# Substitutions in a minibinder against a Nitrospirota nucleotidyl transferase domain

The target, a polymerase nucleotidyl transferase domain-containing protein from Nitrospirota: MATVKQADLAALEIGKKFAERIHALFPDAKVLLYGSAARGEMEEFSDIDIYVEVPDAYDIETIRTQINDIAWGVGFDNDRVIQAVVYRKSDVWDTPRRSSPFIRAVHNEGVVL

The starting 68-residue minibinder: NEKRELLEFRADERREKSKNVNYLLRKFKKEIKSGGKSDKIDLQRIKLRSQAYLIVKERIILDELLEQ

This is the structural model for those sequences.
């Protein structure tokens, strides 16, 4: 089934700039746009919701800080707050979290960046 | 139950705080384009960054509590 093309184009452009910065540091990270931006339902002051999943080798607390700093910088430069949540791959897929409503929604509606 | 209702209320508050930070960011950027002061610009940027960080931290905590 093809995903309905509803993503906000401006949010996609901003999200791709963020993902480019992320992949420059973490080339094997999964970066997904989700939430209202992915569904084409953004309001004037909605933030851009992004999910970042990294391989287990990374120190999650250190990279979470780095990723949130990048999200702030890109968001500030593009006039829209980016909210990035960061998970380690095994903390999602090797635990009950893989069945959580949040993880399911992100992967069902998410747009790969 | 009352605990879940409280958590959902806090999640709604967090979302409204995030919308307010977006509003302030854009208002602040418009002021820069209108010739705003350099020192005030630096202070406002620091305050907005701090607000955004606190909102992300709160989101992580609330999301974890609501998923249990």
């Amino acid at each position: 089934m093809a995903t309905v093309k509803q993503a906000d184009l401006a949010a996609l452009e901003i999200g791709k700039k963020f993902a480019e910065r992320i992949h420059a540091l973490f080339p094997d990270a999964k970066v997904l746009l989700y939430g209202s931006a992915a569904r084409g339902e953004m309001e004037e002051f909605s933030d851009i919701d992004i999910y970042v999943e990294v391989p287990d080798a990374y120190d999650i607390e250190t990279i979470r800080t780095q990723i949130n700093d990048i999200a702030w910088g890109v968001g500030f430069d593009n006039d829209r707050v980016i909210q990035a949540v960061v998970y380690r791959k095994s903390d999602v897929w090797d635990t009950p979290r893989r069945s959580s409503p949040f993880i399911r929604a992100v992967h069902n509606e998410g747009v790969v960046l | 139950n009352e605990k879940r209702e409280l958590l959902e209320f806090r999640a709604d508050e967090r979302r409204e705080k995030s919308k307010n930070v977006n509003y302030l960011l854009r208002k602040f950027k418009k002021e820069i384009k209108s010739g705003g002061k350099s020192d005030k610009i630096d202070l406002q940027r620091i305050k907005l960054r701090s607000q955004a960080y606190l909102i992300v931290k709160e989101r992580i905590i609330l999301d974890e509590l609501l998923e249990q």

The site combined a target helix bearing D69, W72 and F76 with strand residues D49 and Q83 and loops around F45, D79 and S100. The binder's first helix lay against the F45 and D79 loops, while its second ran past W72 toward S100.

All structures and binding effects here were predicted by models, and none is an experimental finding. Each trial changed the parent, meaning the best design up to that point.

## Trial 1: S18->R and L48->P

The binder's S18 hydrogen-bonded to target D47, and its L48 rested on target W72. The variant was predicted to bind more weakly and could not be placed reliably. Proline probably disturbed the second helix, and arginine may have been too long for serine's place.

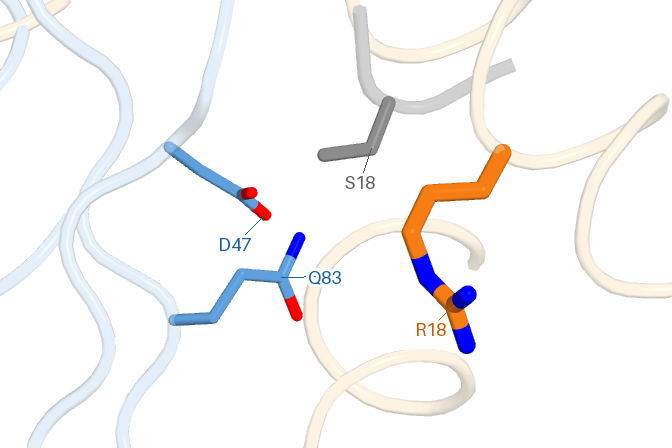
S18->R overlaid on the parent's pose near D47 and Q83, with the old side chain gray, the new one orange and target residues blue. Throughout, dashed lines are the polar contacts of just the one model drawn; some don't hold up in repeat predictions, and the text doesn't count them.

## Trial 2: K29->R and R45->K

K29, on the first helix, formed a salt bridge with target D79 and a hydrogen bond to the backbone of target F76, whose side chain region R45 also approached from the second helix. The swaps gave a predicted loss, with no dependable pose. Both preserved charge, so the cause was unclear.

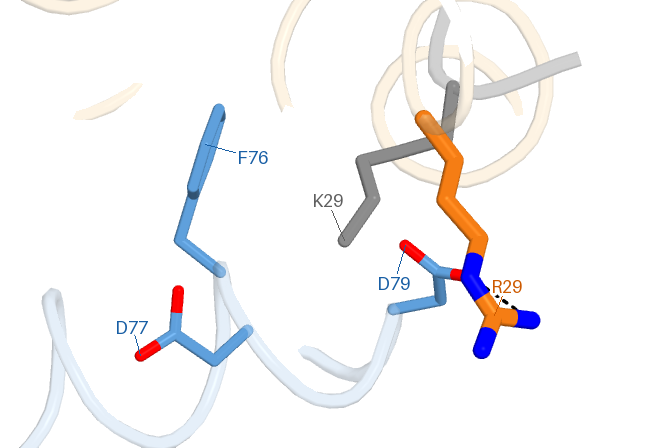
K29->R beside target F76, D77 and D79.

## Trial 3: K19->N and E67->M

K19 paired with target E43 and lay on target F45; E67, near the binder's end, touched target S100. The score was essentially unchanged, and the parent stayed. N19 kept F45 but lost the salt bridge, while M67 added target R97. Elsewhere, binder D63 reached target F102 and binder Y53 left target D69. These shifts may have cancelled out.

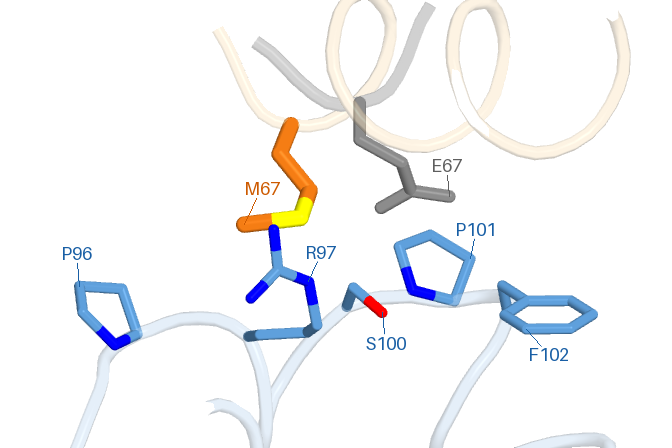
E67->M near target R97, S100 and F102.

## Trial 4: N22->H and E67->V

N22 hydrogen-bonded to the backbones of target F45 and V81, and E67 touched target S100. This pair was inferior by the score and left the binding mode uncertain. A histidine ring may not reproduce the geometry with which an amide bridges two stretches of backbone.

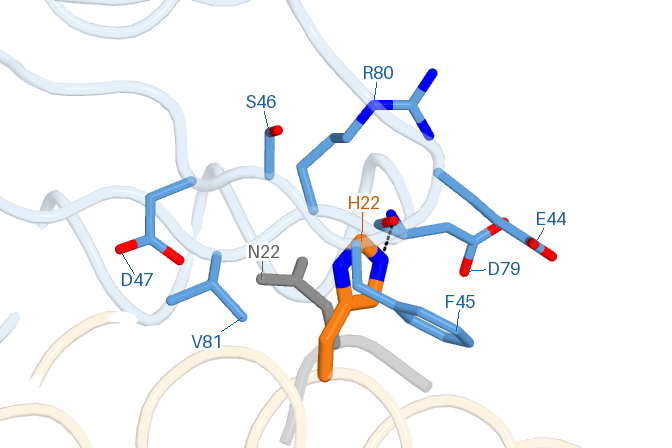
N22->H between target F45 and V81.

## Trial 5: L25->I and R49->V

L25 nestled against target F76, D79 and R80, while R49 paired with target D69 and lay along W72. The substitutions were predicted to destabilize the complex, and no trustworthy pose emerged. Valine could not keep the salt bridge, and both new side chains were beta-branched, which may have strained the helices.

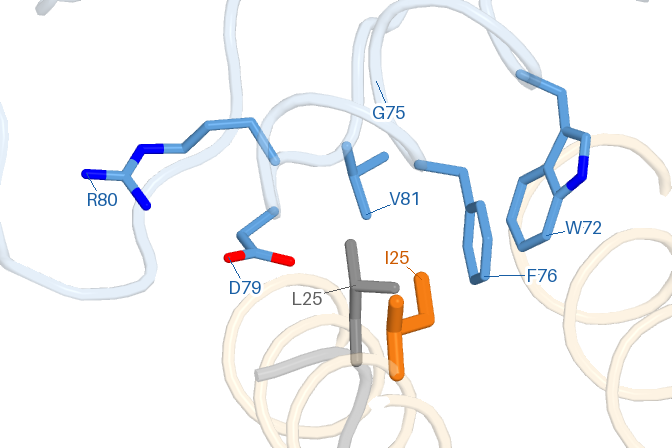
L25->I among target F76, D79 and R80.

## Trial 6: S18->K and Y23->I

S18 bonded to target D47, and neighbouring Y23 leaned on target F45. Weaker binding was predicted, without a settled pose. Lysine's charge should suit an aspartate, so its length, or the loss of the aromatic ring at 23, was a likelier explanation.

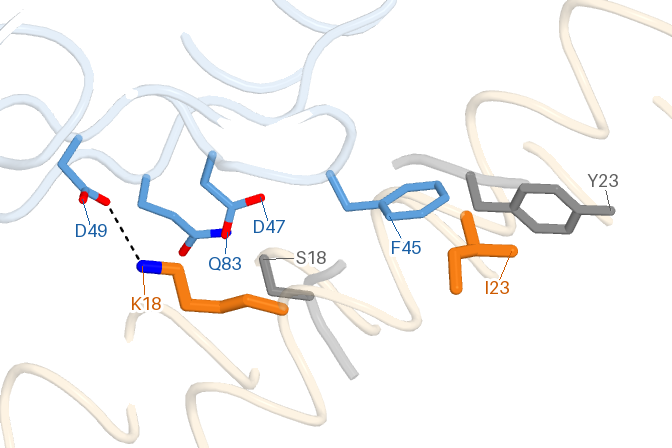
S18->K and Y23->I near target D47 and F45.

## Trial 7: K29->Y and I60->Y

K29 engaged target F76 and D79, whereas I60, on the second helix, only grazed target R64. The result was a predicted loss and an unresolved placement. Tyrosine removed the positive charge facing D79, though added bulk at 60 could also have contributed.

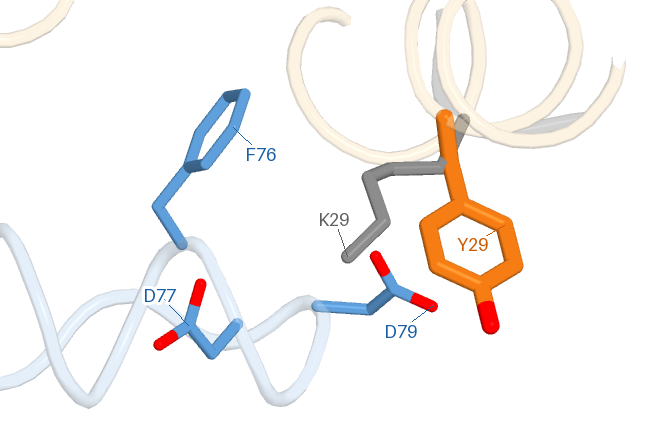
K29->Y beside target F76, D77 and D79.

## Trial 8: K29->R and R49->K

K29 and R49 made salt bridges with target D79 and D69, respectively. Exchanging them was inferior by the score, and the model could not dock the variant convincingly. K29->R had now featured in two losses, hinting that shape mattered as well as charge, but it had not been tested alone.

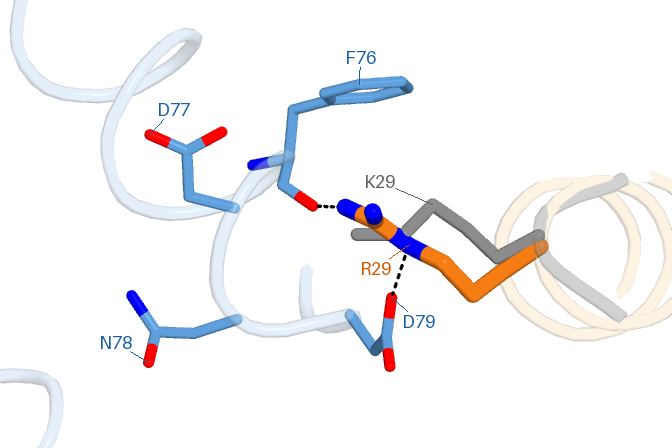
K29->R near target F76 and D79.

## Trial 9: V56->L and E67->D

On the second helix, V56 touched target Q83 and E67 touched target S100. The variant was predicted to bind much more tightly and became the parent. L56 stayed on Q83, while D67 hydrogen-bonded to S100 and to the backbone of target F102, packing against both. Binder Y53 lost its hold on target D69. The shorter acid plausibly placed its carboxylate better against the loop, although leucine's greater reach and helix preference may have shared the credit.

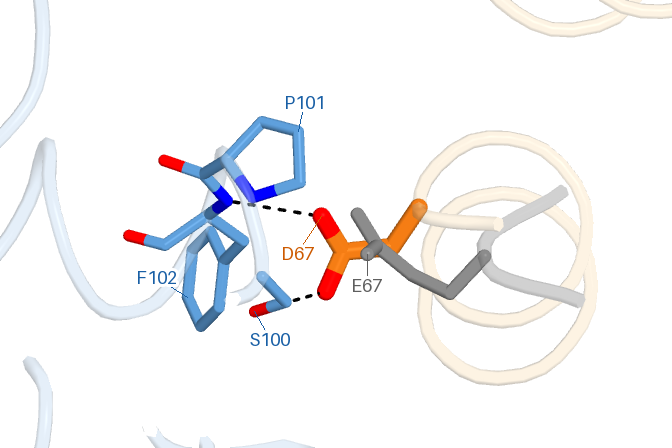
E67->D against target S100, P101 and F102.

## Trial 10: N22->W and L25->V

N22 bridged the backbones of target F45 and V81, and L25, a turn away, met target F76, D79 and R80. A large predicted loss followed, with no credible pose. Tryptophan probably overfilled a small polar position while valine withdrew packing next door.

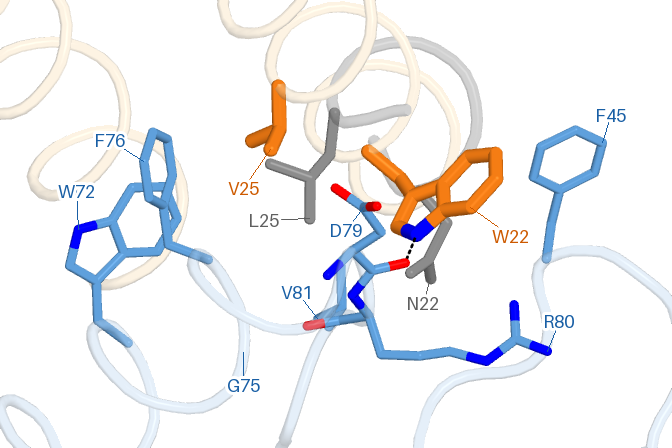
N22->W and L25->V near target F45, F76 and V81.

## Trial 11: R49->K and A52->V

R49 and A52 both lay against target W72, with R49 also pairing with target D69. The variant was superior by the score and was carried forward. K49 preserved both contacts, and V52 extended to target V81. Binder Y53 regained hydrogen bonds to D69 and touched target N68, while binder R59 lost a hydrogen bond to target Q83. Valine likely filled nonpolar space left by alanine, though its effect could not be separated from lysine's.

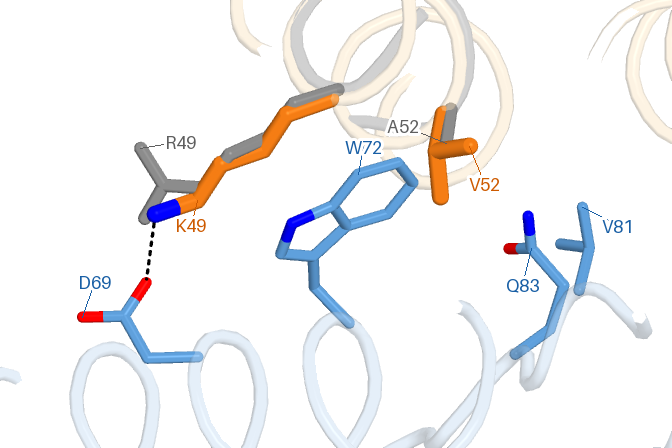
A52->V and R49->K near target D69, W72 and V81.

## Trial 12: N22->L and K29->R

In this parent, N22 bonded to target D47 as well as the F45 and V81 backbones, and K29 held target F76 and D79. The pair was predicted to destabilize the complex greatly. R29 retained lysine's interactions, but L22 only packed against target F45, R80 and V81. Nearby contacts shifted too, with binder Y23 leaving F45. Covering polar groups without bonding to them was the probable cost.

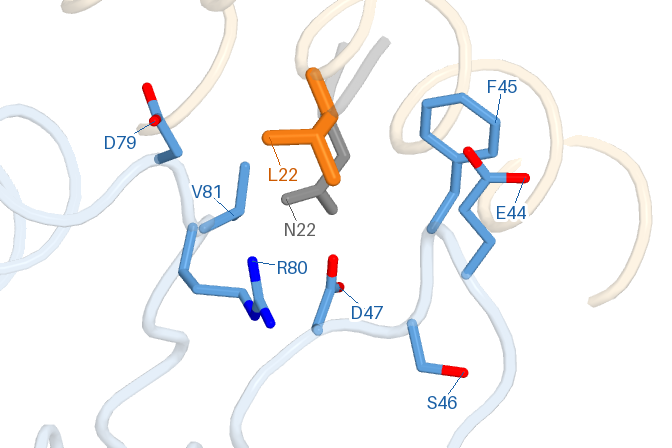
N22->L among target F45, D47, R80 and V81.

## Trial 13: R4->E and N22->L

R4, near the binder's start, had no lasting target contact, while N22 bonded to target F45, D47 and V81. Binding was predicted to be far weaker, and the pose was indeterminate. Suspicion again fell on losing the amide, although the charge reversal at 4 might have affected the binder itself.

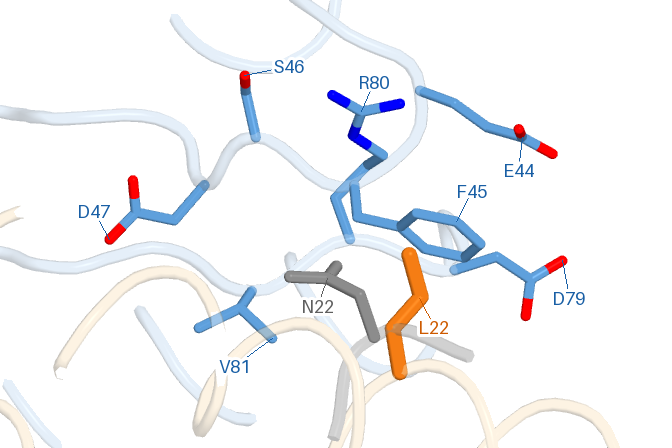
N22->L near target F45, D47 and V81.

## Trial 14: N22->T and K49->L

N22 linked target F45, D47 and V81; K49 lay on target W72 and paired with D69. The variant was far inferior by the score and had no reliable placement. Threonine's short hydroxyl side chain probably could not replace the amide, and leucine offered D69 no counter-charge.

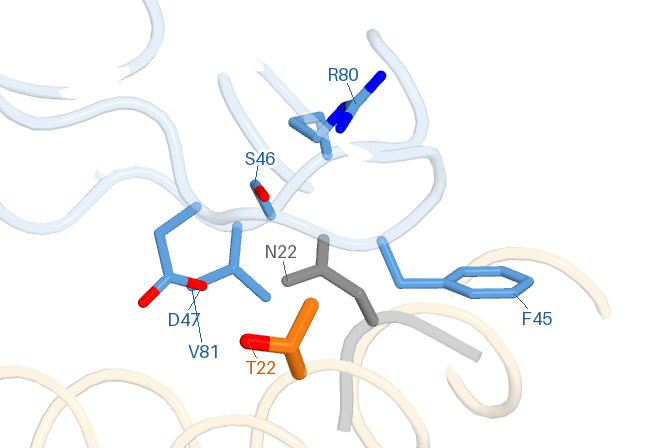
N22->T overlaid on the parent's pose near target F45, D47 and V81.

## Trial 15: R45->K and R59->K

R45 touched target F76, while R59, further along the second helix, hydrogen-bonded to target Y34 and paired with target D49. This brought a predicted gain and a new parent. K45 contacted target W72 as well as F76. K59 kept the Y34 bond and packed against target Q83, but gave up the salt bridge. Better packing may have outweighed that loss. Since R45->K had also appeared in trial 2, its value seemed to depend on context.

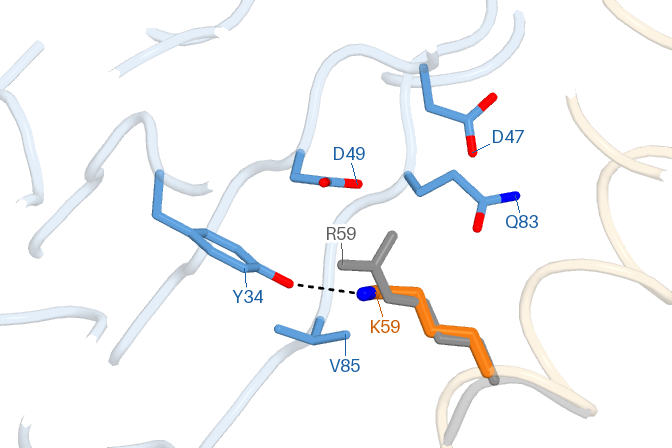
R59->K near target Y34, D49 and Q83.

## Trial 16: N22->L and K29->R

In the updated parent, N22 still bonded to target F45, D47 and V81, and K29 to target F76 and D79. The predicted loss was again large. R29 added a contact with target D77, and binder R26 gained a salt bridge with target E44 while losing its bond to the D79 backbone. These additions apparently could not offset the hydrogen bonds missing at L22.

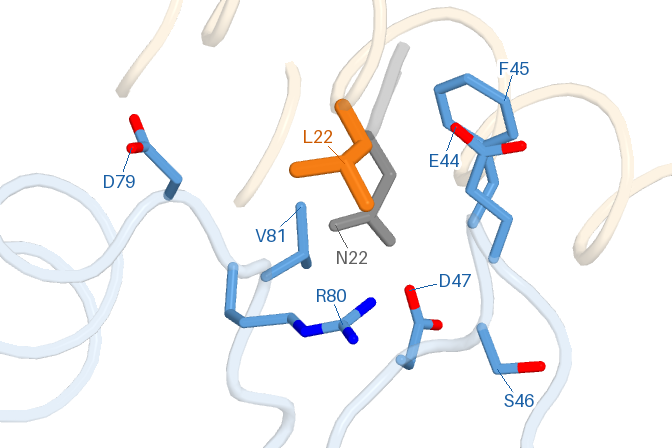
N22->L beside target F45, D47, R80 and V81.

## Trial 17: S18->L and K29->R

S18 supplied a hydrogen bond to target D47, and K29 engaged target F76 and D79. The variant was predicted to bind much more weakly, and its position could not be established. Leucine put a nonpolar group where a hydroxyl had met a carboxylate, a plausible penalty, though R29 may have added to it.

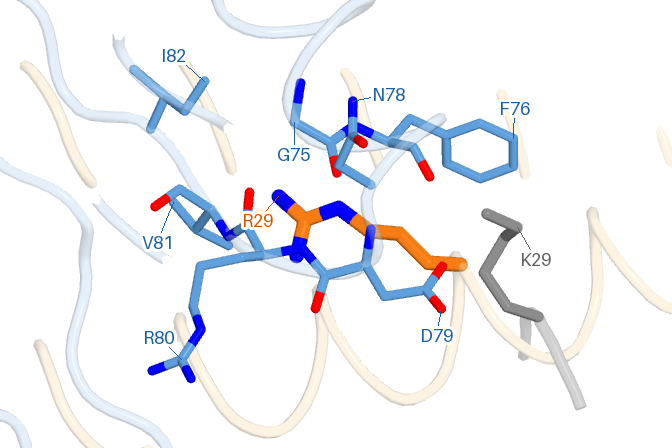
K29->R overlaid on the parent's pose near target F76 and D79.

## Trial 18: S18->L and E64->N

S18 bonded to target D47, and E64, late in the second helix, paired with target R97. The substitutions were predicted to destabilize the complex severely, leaving no convincing pose. Each removed the chemistry needed for an existing polar interaction, so either could have been responsible.

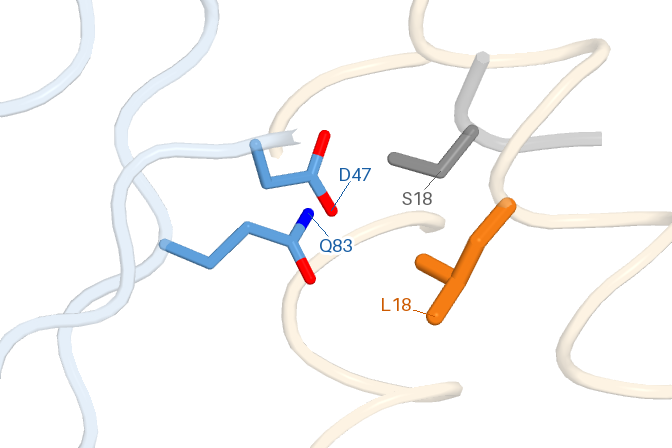
S18->L overlaid on the parent's pose near target D47 and Q83.

## The final design

The best design came from trial 15: NEKRELLEFRADERREKSKNVNYLLRKFKKEIKSGGKSDKIDLQKIKLKSQVYLILKEKIILDELLDQ

It carried R45->K, R49->K, A52->V, V56->L, R59->K and E67->D, all on the second helix. It was far superior to the start by the score, and its interface was predicted with confidence.

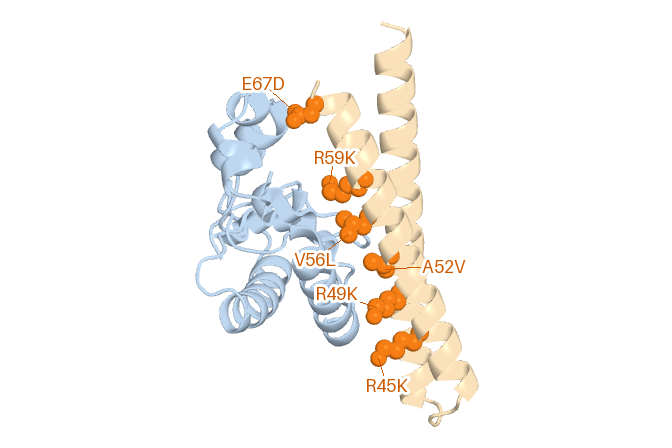
The final complex, with the target pale blue, the binder pale orange and side chains differing from the start as orange spheres.

## What the target wanted

The predictions favored small polar residues on the first helix: S18 facing target D47, and N22 bonding to D47 and the F45 and V81 backbones. Around them, binder Y23, L25 and F28 packed against target F45 or F76, and K29 paired with target D79.

On the second helix, the preferred design covered target W72 with L48, V52 and the lysines at 45 and 49, with K49 also meeting target D69. L56 and K59 lay against target Q83, E64 paired with target R97, and the short acid D67 bonded to target S100 and F102.

The predictions argued against enlarging S18, replacing N22 or K29, removing the charge at 49, and putting proline in a helix. Every substitution came paired with another, so these preferences remained inferences.